# Fitting a nanobody to an Rrf2 family regulator

A protein surface that mixes charged and nonpolar side chains poses an awkward chemical problem: a binder must cover the greasy parts without stranding polar groups away from water. The site studied here, on a bacterial Rrf2 family transcriptional regulator, was such a surface, made of short strands and arginine-bearing loops.

Target sequence: MPMHMITEAVNLGIHAMLVLTANPDRRLSTSNIAERLRVSPSHLAKVMQKLARARLVYSMRGTTGGFLLAHPPDEISIARILDAVDPEVRFDSCMLHLPRCKKGHCPVSDLHDSIHKLVRERFEKLTLMDFSENMDELKMPENG

Starting nanobody: EVQLVESGGGLVQAGGSLRLSCVASGIDISDDFLAWYRQPPGNERDWVATILPVGTYSADSVKGRFTVSRDNAKNTLYLQMNSLEPEDTATYYCWDDENDIWGQGTLVTVSS

Modelled complex:
Amino acid sequence: MPMHMITEAVNLGIHAMLVLTANPDRRLSTSNIAERLRVSPSHLAKVMQKLARARLVYSMRGTTGGFLLAHPPDEISIARILDAVDPEVRFDSCMLHLPRCKKGHCPVSDLHDSIHKLVRERFEKLTLMDFSENMDELKMPENG
Amino acid sequence: EVQLVESGGGLVQAGGSLRLSCVASGIDISDDFLAWYRQPPGNERDWVATILPVGTYSADSVKGRFTVSRDNAKNTLYLQMNSLEPEDTATYYCWDDENDIWGQGTLVTVSS
């Protein structure tokens, strides 16, 4: 079953941050990252703005422009990315969406809350560095 | 109340060195995104160097000659400028990107 806390925007934010992590010495434009990820530059631009507002990336000004990772990768948790991209994300308290269920007495609600807590705790401990085994796939080619 | 004050500018001969300081008051700049810019006479401000929690970056024109650093105990940003050239003549400004605050600037004049 799909997890409701990993939206398309959050997934895109995580992958954009991984592209930056894999290319620490290069300033990458929205277009560079979008091409690498095979996504819409306009959708990515909205996500990059949220990451910059959260100070997870530094947005360079000037003709060359581009983005840089602002903090060491082992200090950037997946939870920080989630909070930056979708700070209003909420998990439904009732998976059955029944209007008369009593919260706190429903076994499904208790399970739901436990899953959300576990997922949140794991995202607080997972960092960009934990994905390092696949970074070669995200490196940008050298221009020749 | 919150301000950045640059110092350390002056007249220096080509090939010389200067160290600029930017002292912050009213804010803690320890983890801020900080930068040096310069404005040559009659021209626009140009980016010189940036310091981030991850590391430092410099414009190609100053790479290898200028070094940005910070001293958290003194709440101060530095720019060490070596091998100065007449083209480095400018007013140098520090900038706190996170708070969007500029200093007043310090003039560096490099004579041939």
């Amino acid at each position: 079953m799909p997890m409701h806390m990993i939206t398309e925007a959050v997934n895109l934010g995580i992958h954009a941050m991984l592209v930056l992590t894999a290319n620490p010495d290069r300033r990458l434009s929205t277009s560079n990252i979008a091409e690498r990820l095979r996504v819409s530059p306009s959708h990515l631009a909205k996500v990059m703005q949220k990451l910059a507002r959260a100070r997870l990336v530094y947005s360079m000004r000037g003709t060359t422009g581009g983005f840089l990772l602002a903090h060491p990768p082992d200090e950037i948790s997946i939870a920080r990315i989630l909070d930056a991209v979708d700070p209003e994300v909420r998990f439904d308290s009732c998976m059955l969406h029944l209007p008369r269920c009593k919260k706190g007495h429903c076994p499904v609600s208790d399970l739901h809350d436990s899953i959300h807590k576990l997922v949140r705790e794991r995202f607080e401990k997972l960092t960009l560095m934990d994905f390092s085994e696949n970074m070669d796939e995200l490196k940008m080619p050298e221009n020749g | 109340e919150v301000q950045l004050v640059e110092s350390g500018g002056g007249l220096v001969q080509a090939g010389g060195s200067l160290r600029l300081s930017c002292v912050a008051s009213g804010i803690d700049i320890s983890d801020d995104f900080l930068a040096w810019y310069r404005q040559p006479p009659g021209n626009e401000r140009d980016w010189v160097a940036t310091i981030l929690p991850v590391g430092t970056y410099s414009a190609d024109s100053v790479k290898g000659r200028f070094t940005v650093s910070r001293d958290n105990a003194k709440n101060t940003l530095y720019l060490q400028m070596n091998s100065l050239e007449p083209e480095d003549t400018a007013t140098y400004y520090c900038w706190d990107d996170e708070n969007d605050i500029w200093g007043q600037g310090t003039l560096v004049t490099v004579s041939s």

All binding effects described here came from structure prediction, so neither the structures nor the outcomes were measured in a laboratory. Residues are numbered sequentially along each chain, not by an antibody scheme. Every swap was made in the nanobody and judged against the parent, the best design up to that point.

## Trial 1: Position 54

Val54 to Ala shortened a CDR2 residue that lay against the target's Ala70 and His71 and shared a backbone hydrogen bond with Ala70. The swap was predicted to be advantageous and was carried forward. Alanine preserved all of these contacts, which suggested that valine's extra bulk was unnecessary, though the contacts did not explain the gain.

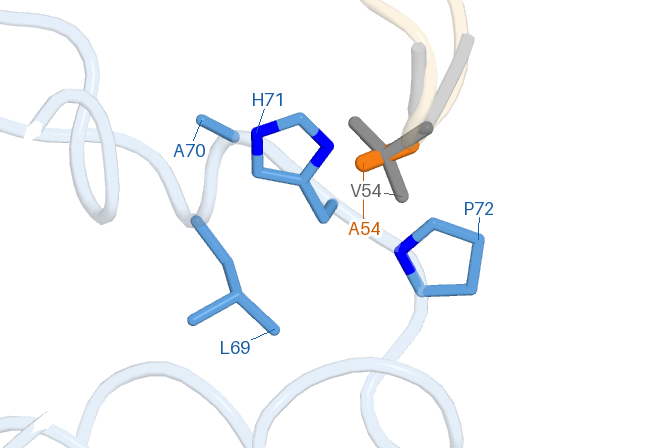
Val54 to Ala near the target's Ala70 and His71, with the old side chain gray, the new one orange and target residues blue. Dashes in these pictures mark polar contacts in a single prediction; the description keeps to bonds found in a majority of the models.

## Trial 2: Positions 52, 53 and 57

Leu52 to Ile, Pro53 to Tyr and Tyr57 to Phe all fell in CDR2. Leu52 had touched the target's Tyr58 and Leu68, Pro53 its His71, and Tyr57 its Leu68. The combination was predicted to be severely damaging, and no reliable binding arrangement emerged. Losing the rigid proline may have reshaped the loop, but no swap could be singled out.

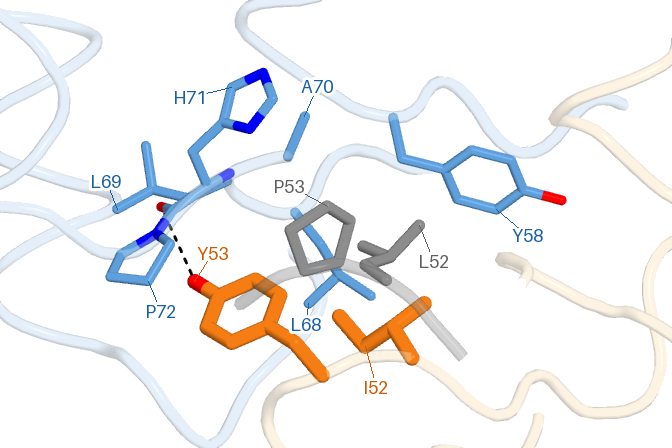
Pro53 to Tyr and Leu52 to Ile, with the target's Tyr58, Leu68, Ala70 and His71.

## Trial 3: Positions 33, 52 and 100

This trial combined Phe33 to Met, Leu52 to Pro and Asp100 to Asn. Phe33, in CDR1, had rested on the target's Arg55, Tyr58 and Ala70, and Leu52 on its Tyr58 and Leu68. Asp100, in CDR3, had formed a salt bridge with its Arg61. Together the swaps were predicted to be highly damaging, leaving the nanobody's placement uncertain. A ring, a charge and backbone freedom were removed at once, and any could have mattered.

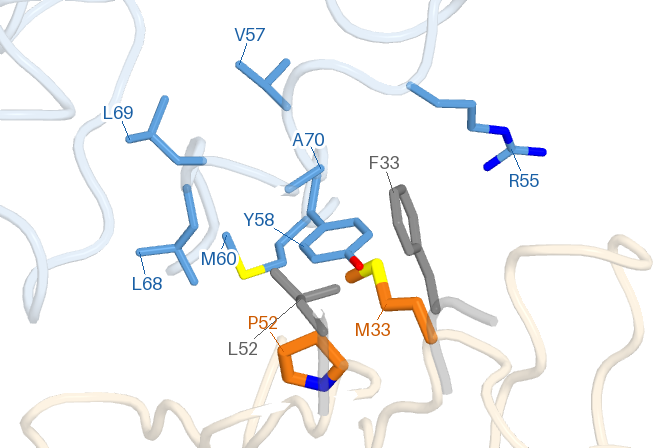
Phe33 to Met and Leu52 to Pro, with the target's Arg55, Tyr58, Leu68 and Ala70.

## Trial 4: Position 57

Tyr57 to Asn put a small amide in place of the ring touching the target's Leu68. This was predicted to be damaging. Asn57 still reached Leu68, and it joined the binder's Ser58 and Asp60 in new polar contacts with the target's Arg27. These bonds, formed in competition with water, perhaps failed to repay the loss of a larger side chain.

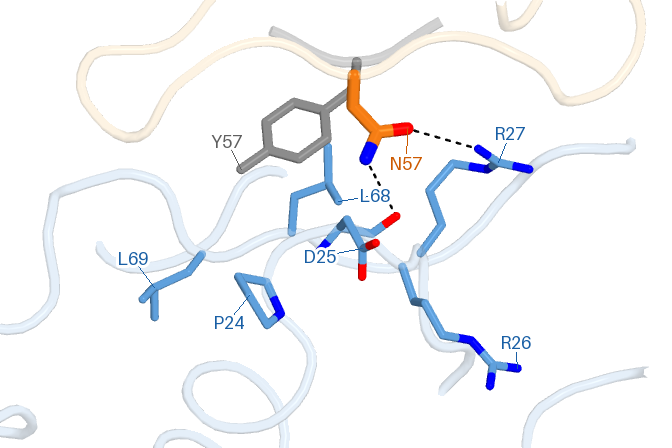
Tyr57 to Asn, with the target's Arg27 and Leu68.

## Trial 5: Position 98

Glu98 to Lys reversed the charge of a CDR3 residue that lay along the target's Arg55 and formed a salt bridge with it. The swap was predicted to be advantageous, and Lys98 entered the parent. Lysine stayed against Arg55 without the bridge, while the binder's Thr50 gained a hydrogen bond to the target's Tyr58. That bridge was apparently dispensable, perhaps because the binder's Asp97 already paired with Arg55.

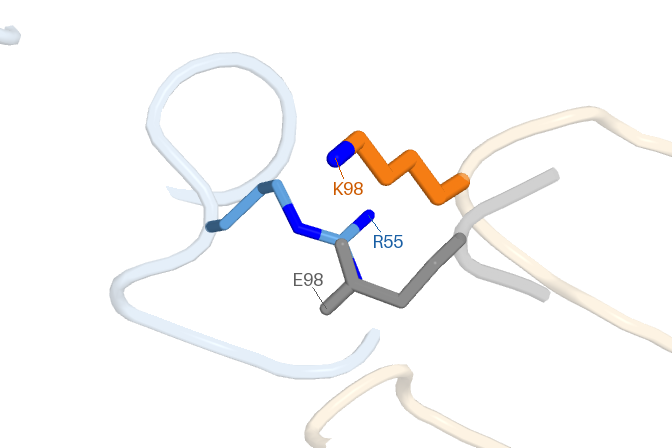
Glu98 to Lys, with the target's Arg55.

## Trial 6: Position 33

Phe33 to Gln replaced the ring lying on the target's Arg55, Tyr58 and Ala70. On its own, this swap was predicted to be severely damaging, and the complex could no longer be modelled with confidence. A flexible, polar amide was probably a poor substitute for a flat hydrophobic face.

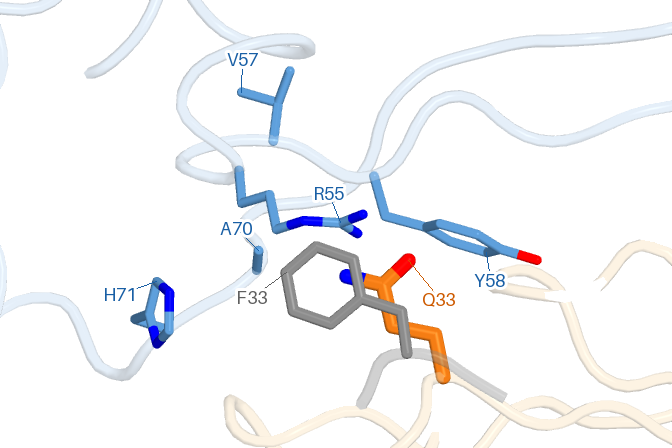
Phe33 to Gln, with the target's Arg55, Tyr58 and Ala70.

## Trial 7: Positions 57, 97 and 100

Tyr57 to His altered the ring on the target's Leu68, while Asp97 to Asn and Asp100 to Tyr removed the acids paired with its Arg55 and Arg61. The set was predicted to be very damaging and gave no dependable docked structure. Leaving both arginines without these partners was a plausible cause, although the histidine could have contributed.

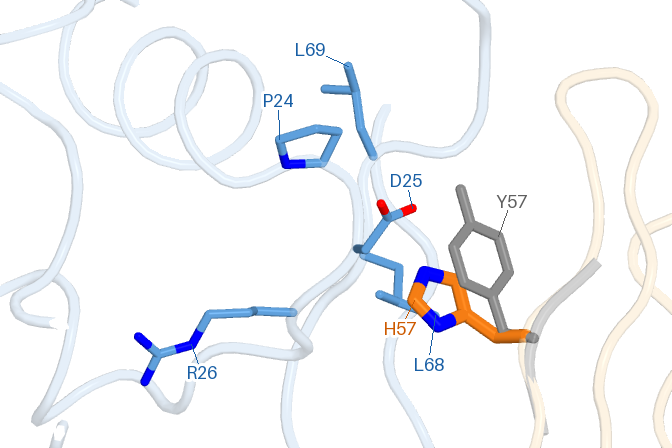
Tyr57 to His, laid onto the parent's pose, with the target's Pro24, Asp25 and Leu68.

## Trial 8: Position 98

Lys98 to Trp placed a bulky ring where lysine had touched the target's Arg55. It was predicted to be highly damaging. Trp98 still lay against Arg55 and even added a backbone hydrogen bond, so the contacts left the loss unexplained. The position may have suited a slender, water-friendly chain better.

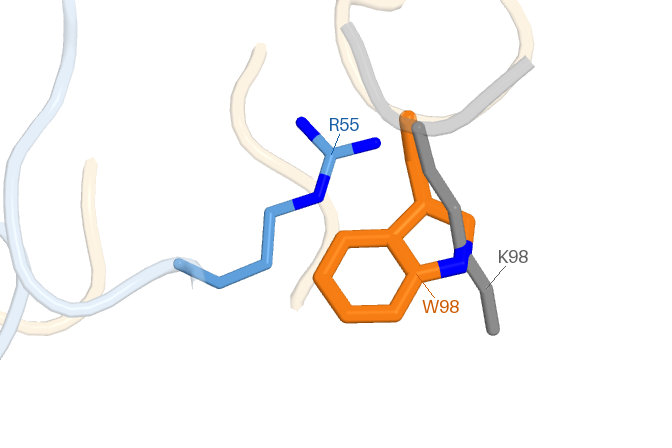
Lys98 to Trp, with the target's Arg55.

## Trial 9: Positions 50, 57 and 95

Thr50 to Ile, Tyr57 to Phe and Trp95 to Thr were made together. Thr50, in CDR2, had touched and hydrogen-bonded to the target's Tyr58, and Tyr57 had touched its Leu68. Trp95, in CDR3, had leaned on its Tyr58 and Arg61. The combination was predicted to be strongly advantageous, and all three swaps were kept.

Ile50 packed against the target's Tyr58 and Phe57 against its Leu68, while Thr95 made no lasting contact. The binder's framework Tyr37 now hydrogen-bonded to Tyr58, its Trp47 reached Leu68, and its Leu52 reached the target's Ala70. Removing the tryptophan may have let a more hydrophobic surface settle onto the strands, but the credit could not be divided.

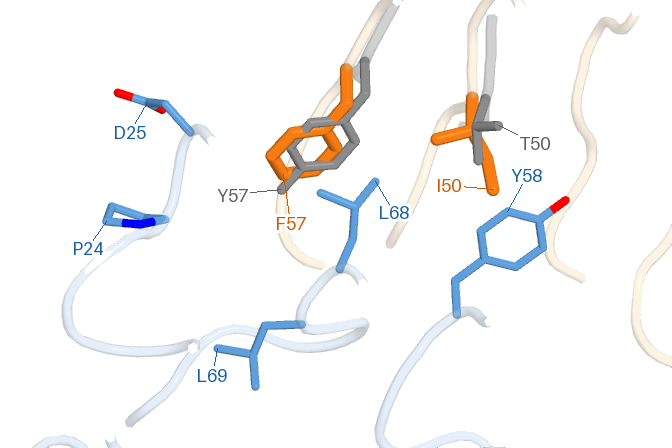
Tyr57 to Phe and Thr50 to Ile, with the target's Tyr58 and Leu68.

## Trial 10: Positions 53, 54 and 100

Pro53 to Met and Ala54 to Thr changed the residues covering the target's Ala70 and His71, including the one bonded to Ala70's backbone. Asp100 to Glu lengthened the acid paired with its Arg61. These swaps were jointly predicted to be severely damaging.

The backbone bond to Ala70 passed to Met53, and Thr54 bonded to the backbone of the target's Leu69, suggesting that the loop had slipped. Glu100 found no stable partner, and the binder's Trp47, Leu52 and Trp102 also lost contacts. The cause could not be traced to one swap.

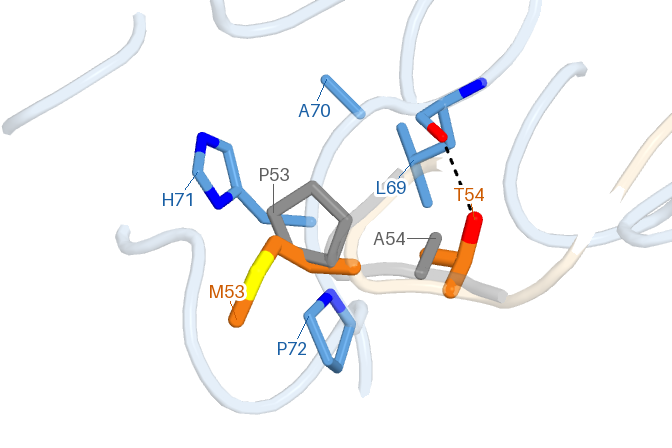
Ala54 to Thr and Pro53 to Met, with the target's Leu69, Ala70, His71 and Pro72.

## Trial 11: Position 33

Phe33 to His put a smaller, more polar ring against the target's Arg55, Tyr58 and Ala70. The swap was predicted to be damaging. His33 kept Arg55 and Tyr58 but lost Ala70, and the binder's Trp47 left the target's Arg27 and Leu68. Aromatic character alone seemed insufficient.

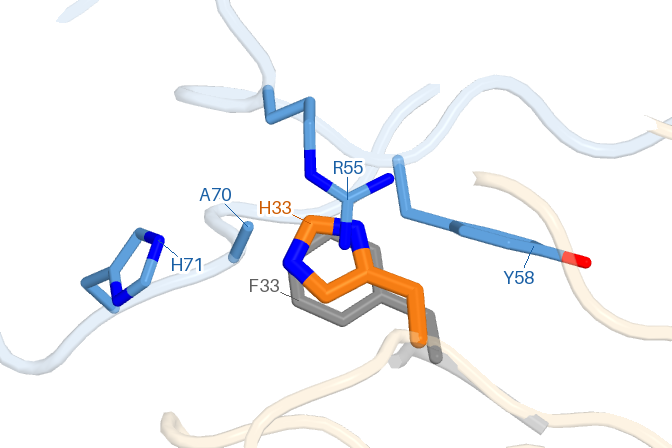
Phe33 to His, with the target's Arg55, Tyr58 and Ala70.

## Trial 12: Position 57

Phe57 to Arg introduced a long, charged chain where the ring had touched the target's Leu68. This was predicted to be tolerated, with essentially no change, so Phe57 stayed. Arg57 still touched Leu68, hydrogen-bonded to the backbone of the target's Pro24 and formed a salt bridge with its Asp25. Unlike asparagine, arginine probably had enough length to cover the leucine while holding its polar end clear.

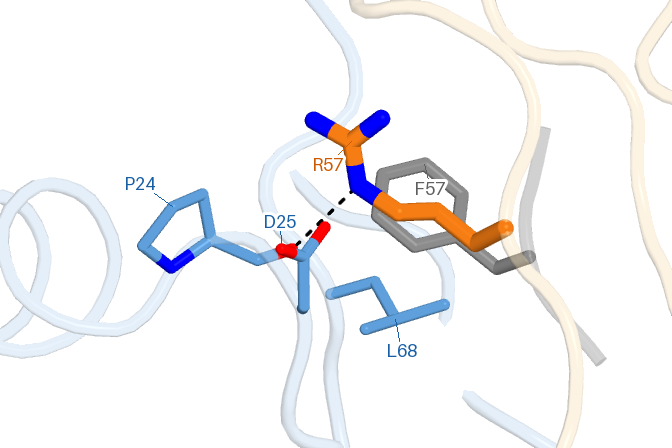
Phe57 to Arg, with the target's Pro24, Asp25 and Leu68.

## Trial 13: Position 97

Asp97 to Phe replaced an acid that paired with the target's Arg55 and touched its Tyr58. The effect was predicted to be very damaging. Phe97 lay against both residues but could form no salt bridge, and the binder's Trp47 and Lys98 lost packing contacts. Charge or small size, and possibly both, appeared to matter here.

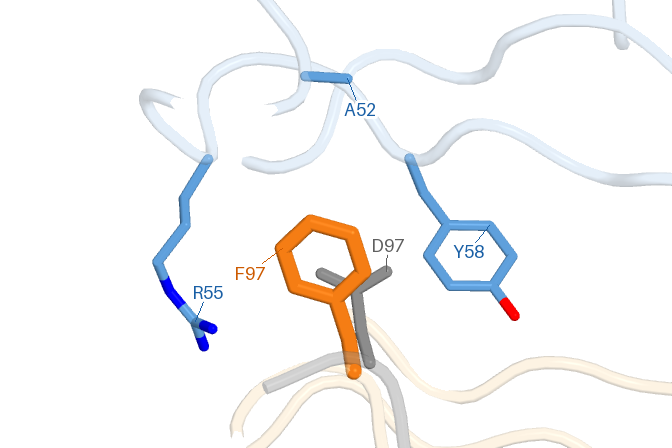
Asp97 to Phe, with the target's Arg55 and Tyr58.

## Trial 14: Position 28

Asp28 to Ser changed a CDR1 residue with no lasting target contact. It was predicted to be tolerated, offering no gain, and was not kept. Serine also stayed clear of the target, which probably explained the neutral result, although the binder's Lys98 lost touch with the target's Arg55.

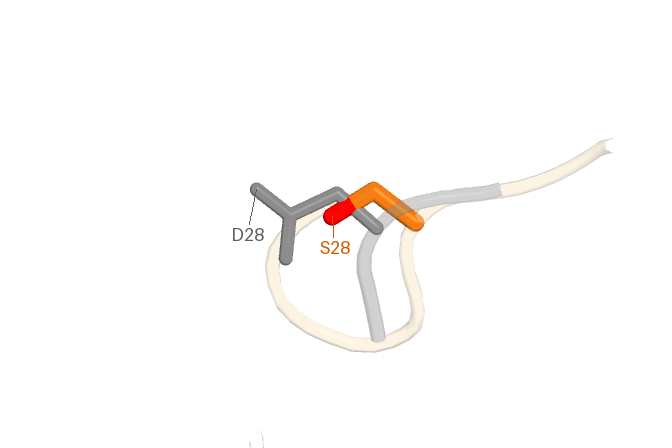
Asp28 to Ser, with no target residue near enough to be drawn.

## Trial 15: Position 33

Phe33 to Met, this time alone, set a flexible nonpolar chain where the ring had met the target's Arg55, Tyr58 and Ala70. It was predicted to be damaging. Like histidine, methionine lost Ala70, and the binder's Trp47 again left the target's Leu68. Taken with glutamine, these results suggested that the position needed both breadth and hydrophobicity.

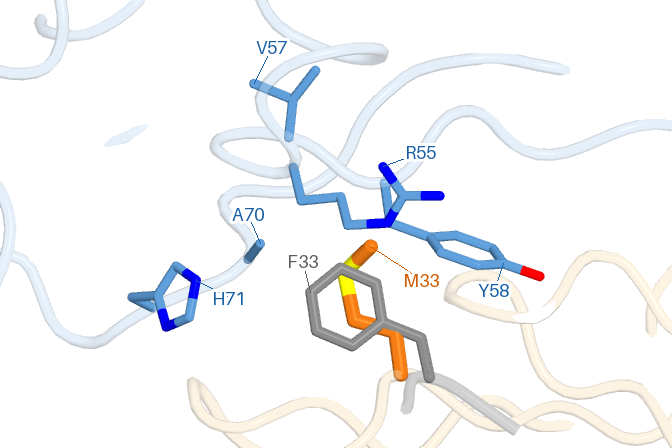
Phe33 to Met, with the target's Arg55, Tyr58 and Ala70.

## Trial 16: Positions 32, 52 and 97

Asp32 to Leu, in CDR1, and Asp97 to Tyr removed acids paired with the target's Arg55, and Asp97 had also touched its Tyr58. Leu52 to Phe enlarged a residue lying on its Tyr58, Leu68 and Ala70. The trio was predicted to be severely damaging, with no trustworthy complex. Lost charge pairing, crowding or both may have been responsible.

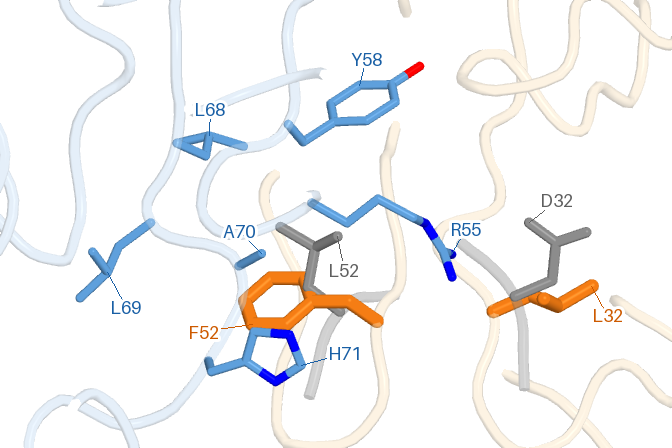
Leu52 to Phe and Asp32 to Leu, laid onto the parent's pose, with the target's Arg55, Tyr58, Leu68 and Ala70.

## What the target asked of a binder

The best design came from trial 9 and carried Thr50 to Ile, Val54 to Ala, Tyr57 to Phe, Trp95 to Thr and Glu98 to Lys. Its interface was modelled with confidence, and it was predicted to be far better than the starting nanobody.

Final nanobody: EVQLVESGGGLVQAGGSLRLSCVASGIDISDDFLAWYRQPPGNERDWVAIILPAGTFSADSVKGRFTVSRDNAKNTLYLQMNSLEPEDTATYYCTDDKNDIWGQGTLVTVSS

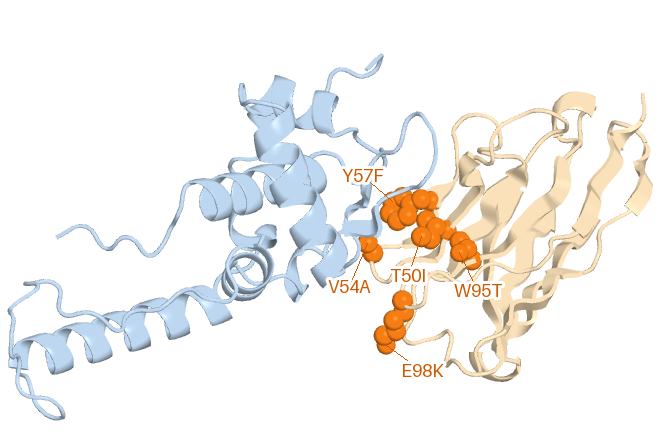
The whole final complex, with the target pale blue, the binder pale orange and the side chains that differ from the start as orange spheres.

The predictions favored a hydrophobic center over the target's Tyr58, Leu68 and Ala70, supplied by the binder's Phe33, Trp47, Ile50 and Leu52, with Tyr37 hydrogen-bonding to Tyr58 and a small residue at 95. Phenylalanine outdid every alternative tried at 33, whereas 57 accepted a ring or a long arginine. The binder's compact Pro53 and Ala54 fitted the target's Ala70 and His71.

Around this center, the favored design paired the binder's Asp32 and Asp97 with the target's Arg55, and its Asp100 with Arg61, though only Asp97 was changed in isolation. Position 98 did best with lysine. The predictions argued against polar or flexible replacements at 33, a short amide at 57, and bulky rings at 97 or 98.